User: The target is a tail assembly chaperone from Comamonadaceae.

Target sequence: MAVVLTRSPAYWADAFYVIPDQPGKPIVIDFQLRFKHLKKTERKELDQRLEVNARRYRERLQAISEGKADPGFTPEILDKEVLDLVLVDWSGFQDEGGSPAIYTPAARAQLVEDFPGIEAAFIASYLQSRDPDQKREAAAKNSEVPSGTT

Starting minibinder: NSKRLSKKEIQKLALDFLSKIANEAGRYFPGEEVEQLIKILAEVFREMFEKAEKGEKVDVEEVKEIFKKEELSEGQKLVAKVFIEKLREVLS

Predicted structure:
């Protein structure tokens, strides 16, 4: 595929959300999200904030595992703030009239209120989608799990 | 269903289970419910560490009562049940 300079560089990614229906029989809803291709500096800044989140969460779990009081978790950046930066469209949702629901941040906020946990599914889709080489590299490492080689 | 646990055994149980909750539970119910579970489990683990320091046994039924004091959602109840089952395995 040739790289084309556009007014809105973005890409589509798969996502899913699980609704418990009966024990052992969850309903899986598949949909698609469109994410902005962040510029190098924008991505670096976002990654730095996400790393602060990861470090704070890791420190919290370590403290709990040592029998210390739970220090809690104060995120550097909220999931909502990440999505405000990168989410530009969606597909697979309908409005009450059965027509495709138009993506807006307000519609997303209503969806998040109505479907507990779906915001985390959006974040998981984004993080997975922006690092396809990481998936390919992980698969290669799994096939190389053997005697004596790194 | 009671047994003395070392601090090392409690730490391993805590790290393994808390990491699993953080990764899996967020796919099925709200972050606030996951946070409530982590807070409850932190209290459970602190009690278990205190018993280890005193040379006392960890009792599954006492841990179950900590969860019963809370108003838990159905998803949270399932996670608590998984934890109790894991604790029984460790104590057997």

All structures and outcomes here are computed predictions, not laboratory measurements.

The first step swaps G26P and G31Y in the binder. Gly26, in helix 1, grazes the target's Ala120, while Gly31, in helix 2, has no lasting contact. What happens?

Model: Computed binding goes up, making this the running best. The pose shifts: Pro26 still grazes Ala120, Tyr31 brushes the target's Phe73, and the binder's Arg27 now rests against the target's Phe16. Replacing flexible glycines may steady this region, though neither swap can be credited alone.

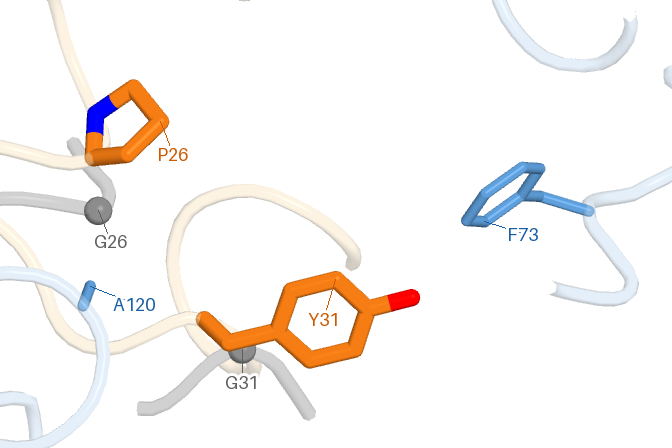
G26P and G31Y near the target's Phe73 and Ala120, with old side chains gray, new ones orange and target residues blue. Each close-up shows one of several predicted models, with close polar atoms joined by dashes; the discussion ignores those that don't recur across predictions.

User: What about I38L with A42R, in helix 2? Ile38 lightly touches the target's Tyr57, Arg60 and Ile64, and Ala42 sits against Ile64 and Asp70.

Model: This is a far poorer predicted binder, with no reliable pose. Arginine may be too bulky for alanine's space, but the leucine could also contribute.

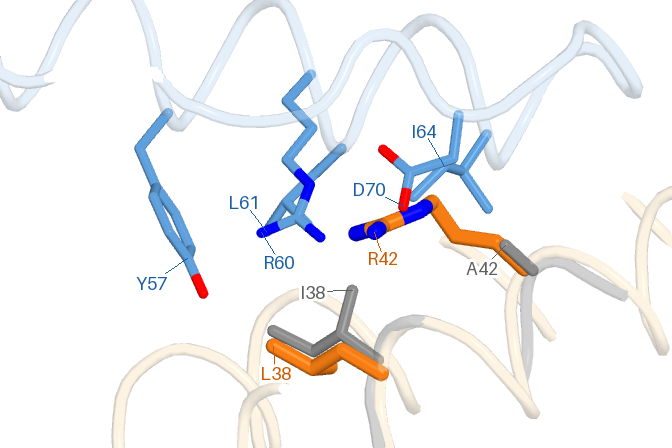
I38L and A42R overlaid on the earlier pose, by the target's Tyr57, Arg60, Ile64 and Asp70.

User: And Q11F? Gln11, in helix 1, lies against the target's Ser65.

Model: It underperforms badly in silico. The binder docks differently, with Phe11 on the target's Gln22 and Pro23. A large nonpolar ring may suit the spot beside Ser65 poorly.

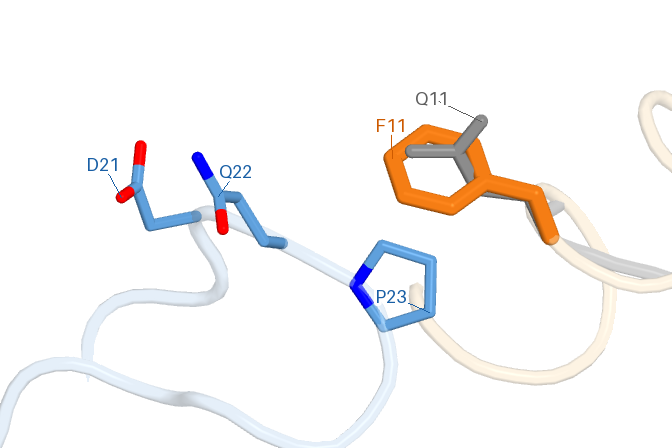
Q11F by the target's Asp21, Gln22 and Pro23, with the old binder overlaid on the new pose.

User: Glu35, in helix 2, forms a salt bridge with the target's Arg60. What does E35I do?

Model: Computed binding drops sharply, and the model finds no convincing placement. Isoleucine cannot pair with arginine's charge, which suggests the bridge anchors the binder.

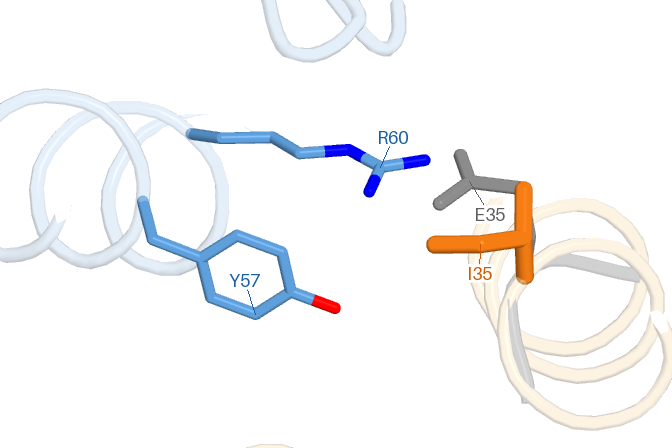
E35I overlaid on the earlier pose, by the target's Tyr57 and Arg60.

User: How about R27K, where helix 1's Arg27 leans on the target's Phe16?

Model: The variant is predicted to bind more weakly. Lys27 only skims the target's Gly117 and Ala120. The charge is unchanged, so arginine's flat, hydrogen-bonding tip probably matters.

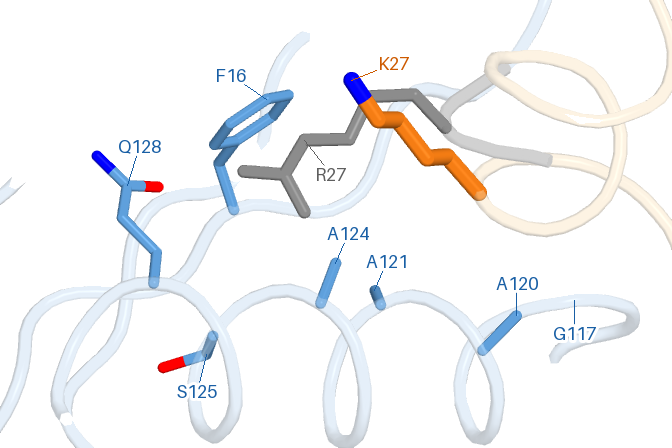
R27K by the target's Phe16, Gly117 and Ala120.

User: Next come S19L and E35G. Ser19, in helix 1, grazes the target's Leu61, and Glu35 pairs with Arg60.

Model: The predicted effect is strongly negative, leaving no dependable pose. Losing the acid again is a likely cause, although the leucine's role is not isolated.

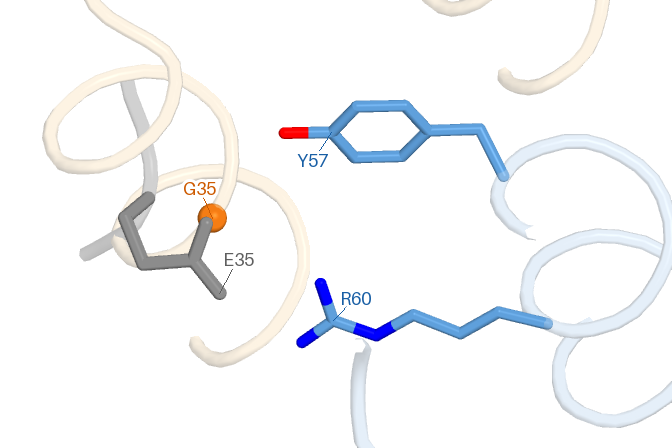
E35G overlaid on the earlier pose, by the target's Tyr57 and Arg60.

User: What of E35D with K39Q? Besides Glu35's bridge, this involves helix 2's Lys39, which brushes the target's Arg60 and Asp70.

Model: This outperforms in silico and becomes the running best. The pose shifts, Asp35 keeps the bridge, and Gln39 retains the light contacts. The shorter acid may fit better, or removing a positive charge near Arg60 may help.

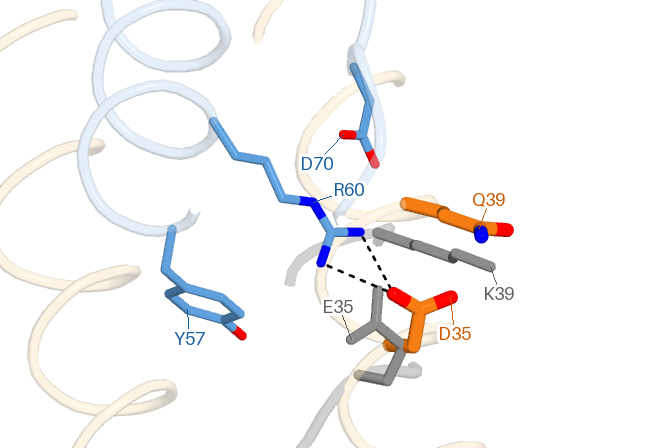
E35D and K39Q by the target's Tyr57, Arg60 and Asp70.

User: And Y31E with D35E? Tyr31 now has no stable partner, and Asp35 bridges to the target's Arg60.

Model: Computed binding falls steeply. Glu35 preserves the bridge, but Glu31 lands near the target's Glu119. Repulsion there is the likelier culprit, since earlier designs accommodate Glu35.

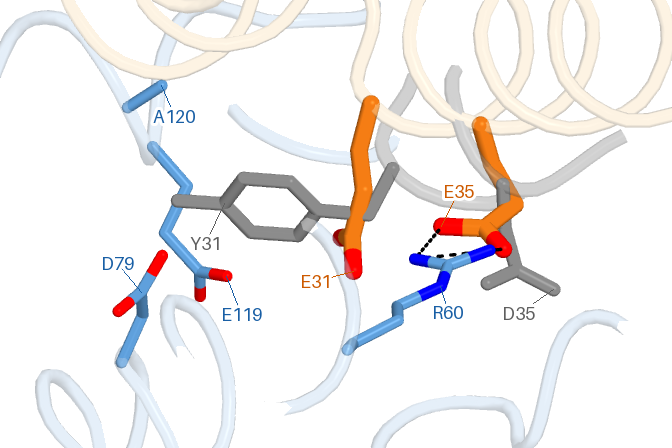
Y31E and D35E by the target's Arg60, Asp79, Glu119 and Ala120.

User: What if that same unpartnered Tyr31 gets Y31W instead?

Model: That gives a poorer predicted binder. Trp31 nestles against the target's Tyr57 and Phe73, so the added contacts do not explain the decline.

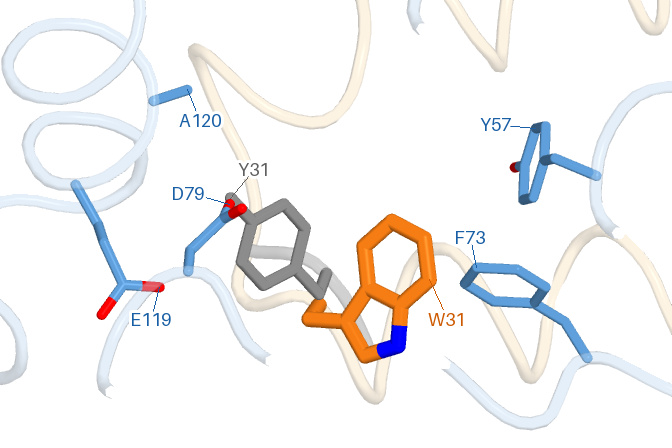
Y31W by the target's Tyr57, Phe73 and Asp79.

User: How does Q11F fare on the present running best, where Gln11 still meets the target's Ser65?

Model: It is predicted to bind far more weakly, this time without a credible pose. Seeing this in both backgrounds supports a poor fit for the ring.

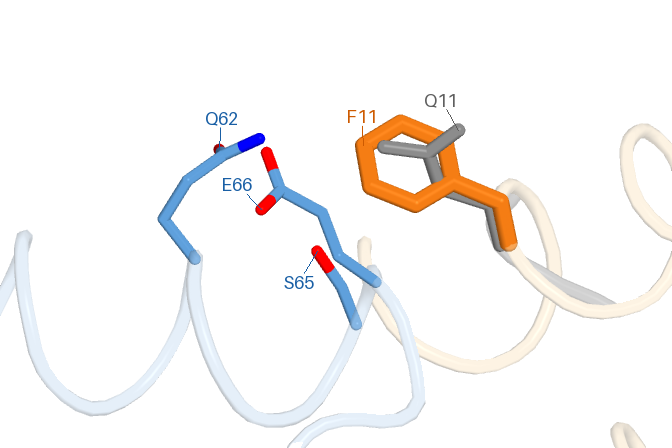
Q11F overlaid on the earlier pose, by the target's Gln62, Ser65 and Glu66.

User: Now R27M and R46Y. Arg27 hydrogen-bonds to the backbone of the target's Phe16 and contacts Phe16 and Ala121. Arg46, in helix 2, rests on the target's Lys68.

Model: The pair underperforms by a wide margin in silico. Met27 lies on Ala120 and Ala121, while Tyr46 skims Gly67, Lys68 and Ala69. The binder's Ile38 and Ala42 gain contacts with the target's Leu61 and Asp70, respectively. Methionine cannot supply arginine's hydrogen bond, a plausible cause, though Tyr46 may share the blame.

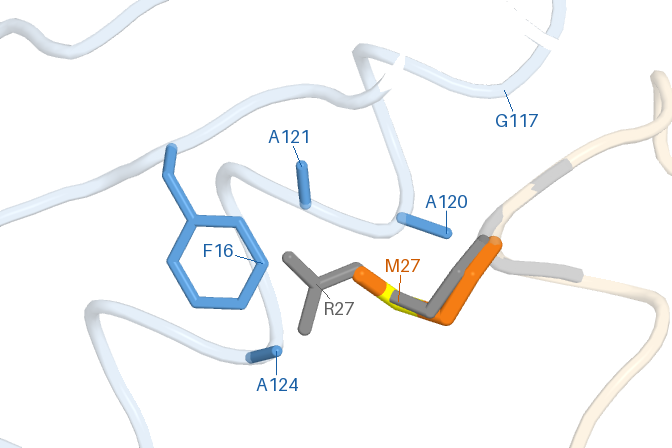
R27M by the target's Phe16, Ala120 and Ala121.

User: What about F29M? Phe29, in the loop after helix 1, grazes the target's Pro116 and Gly117.

Model: Computed binding is essentially unchanged, so Phe29 stays. Methionine makes the same faint contacts, suggesting the ring adds little.

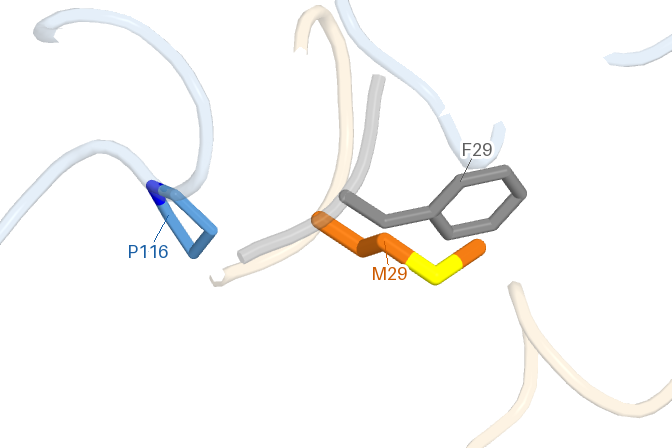
F29M beside the target's Pro116.

User: And P30Y, in that loop, where Pro30 sits on the target's Pro116?

Model: It is a better predicted binder and the new running best. Tyr30 lies against the target's Glu113 and Pro116 and hydrogen-bonds to Glu113's backbone. The binder's Phe29 gains a backbone-to-backbone hydrogen bond with Gly117, and Arg27 reaches Ala120. Tyrosine's ring and hydroxyl seem well matched to a surface offering both proline and exposed backbone.

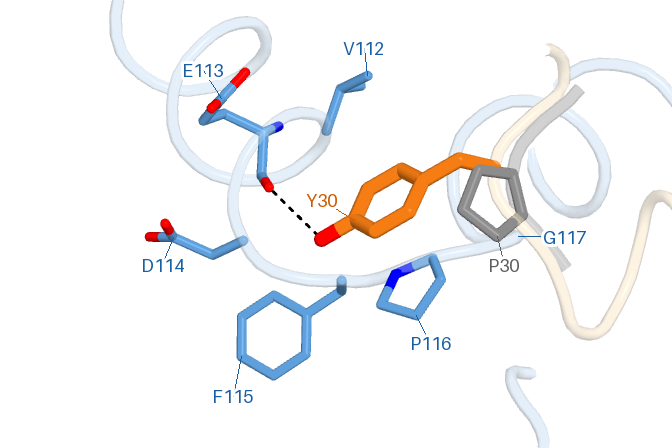
P30Y by the target's Glu113, Pro116 and Gly117.

User: What do L18A and I38M do? Leu18, in helix 1, contacts the target's Leu61 and Ile64, while Ile38 contacts Arg60 and Leu61.

Model: Computed binding goes down. Ala18 hardly reaches its partners, Met38 lies on Arg60 and Ile64, and the binder's Asp35 adds a hydrogen bond to Arg60 involving backbone. Looser packing around Leu61 may be responsible, through either swap.

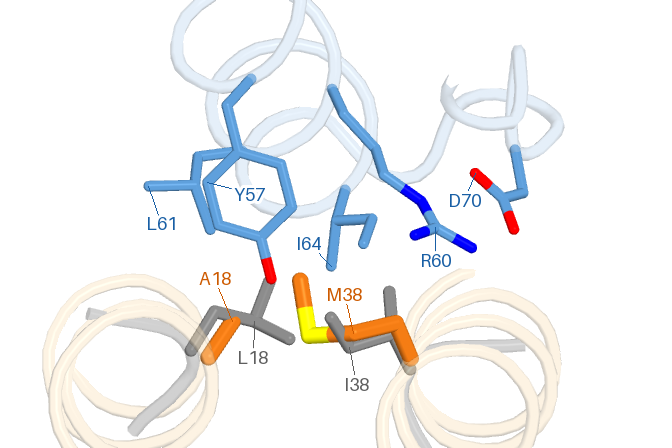
L18A and I38M by the target's Arg60, Leu61 and Ile64.

User: And F29T with Y30I? Phe29 bonds to the backbone of the target's Gly117, and Tyr30 engages Glu113 and Pro116.

Model: The predicted effect is heavily negative. Both new residues merely brush Gly117, and the pose shifts. The binder's Arg27 loses Phe16 and Ala120, while its Leu18 and Ile38 pick up Tyr57 and its Phe45 meets Ile64. These beta-branched replacements may distort the loop, and isoleucine lacks tyrosine's hydroxyl.

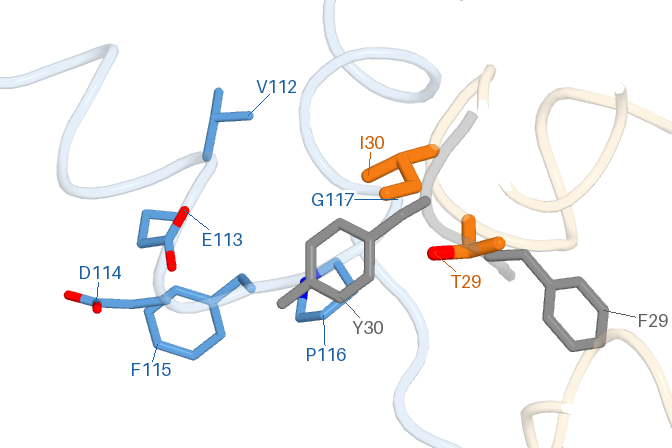
F29T and Y30I by the target's Glu113, Pro116 and Gly117.

User: How about F29M with R46L? Phe29 has that backbone bond, and Arg46 now skims the target's Gly67 and Ala69.

Model: The predicted effect is neutral, and neither swap is kept. Met29 only grazes Pro116 and Gly117, while Leu46 settles on the target's Lys68. Neither original side chain appears essential.

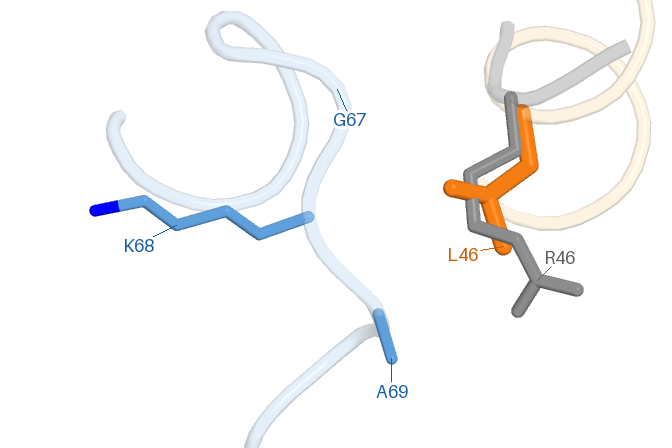
R46L by the target's Gly67, Lys68 and Ala69.

User: And L18G with F45I? Leu18 contacts the target's Leu61 and Ile64, and Phe45, in helix 2, brushes Ile64.

Model: It performs about the same in silico, so the running best stands. Gly18 scarcely touches Leu61, but Ile45 presses against Ile64. That may compensate, or Leu18 may matter less than the L18A and I38M step suggests.

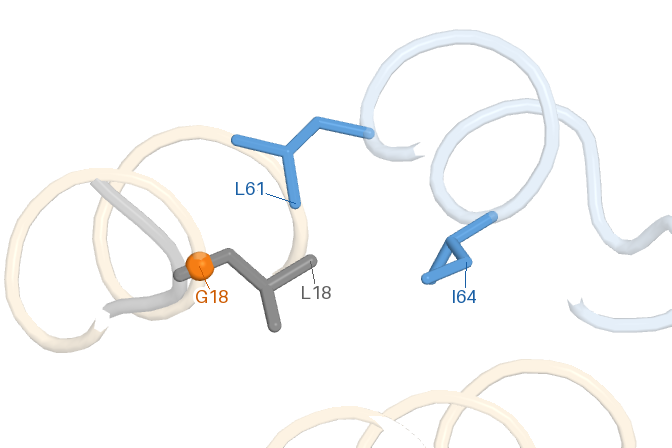
L18G by the target's Leu61 and Ile64.

User: Which design is best overall?

Model: The one carrying G26P, P30Y, G31Y, E35D and K39Q, which is predicted to bind far more tightly than the start, with a confidently modelled interface.

Final sequence: NSKRLSKKEIQKLALDFLSKIANEAPRYFYYEEVDQLIQILAEVFREMFEKAEKGEKVDVEEVKEIFKKEELSEGQKLVAKVFIEKLREVLS

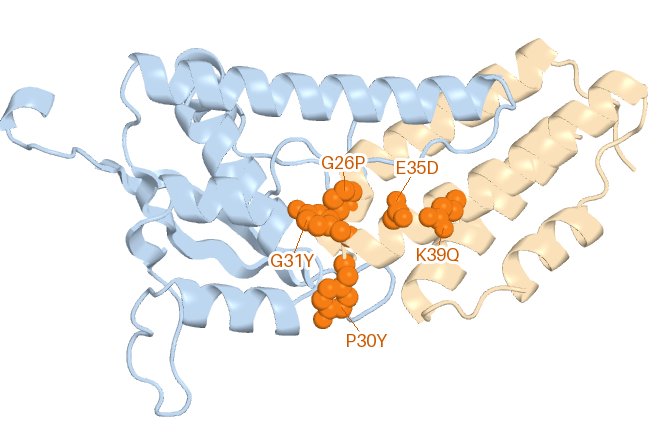
The final complex, with the target pale blue, the binder pale orange and side chains that differ from the start as orange spheres.

User: What does this target want from a binder?

Model: The predictions favor an acid at binder position 35 facing the target's Arg60, arginine at 27 against Phe16, and tyrosine at 30 over Glu113 and Pro116. They also favor tyrosine at 31, which in the final model hydrogen-bonds to the target's Asp79. Along the target's helix, the binder's nonpolar Leu18, Ile38 and Ala42 cover Leu61 and Ile64, while Gln11 sits by Ser65.

Binder positions 29 and 46 tolerate some change, as does 18 when paired with F45I. The predictions disfavor removing the acid at 35, phenylalanine at 11, lysine at 27 and tryptophan at 31. On evidence from paired swaps only, they also argue against an acid at 31, arginine at 42, methionine at 27 and beta-branched residues at 29 and 30.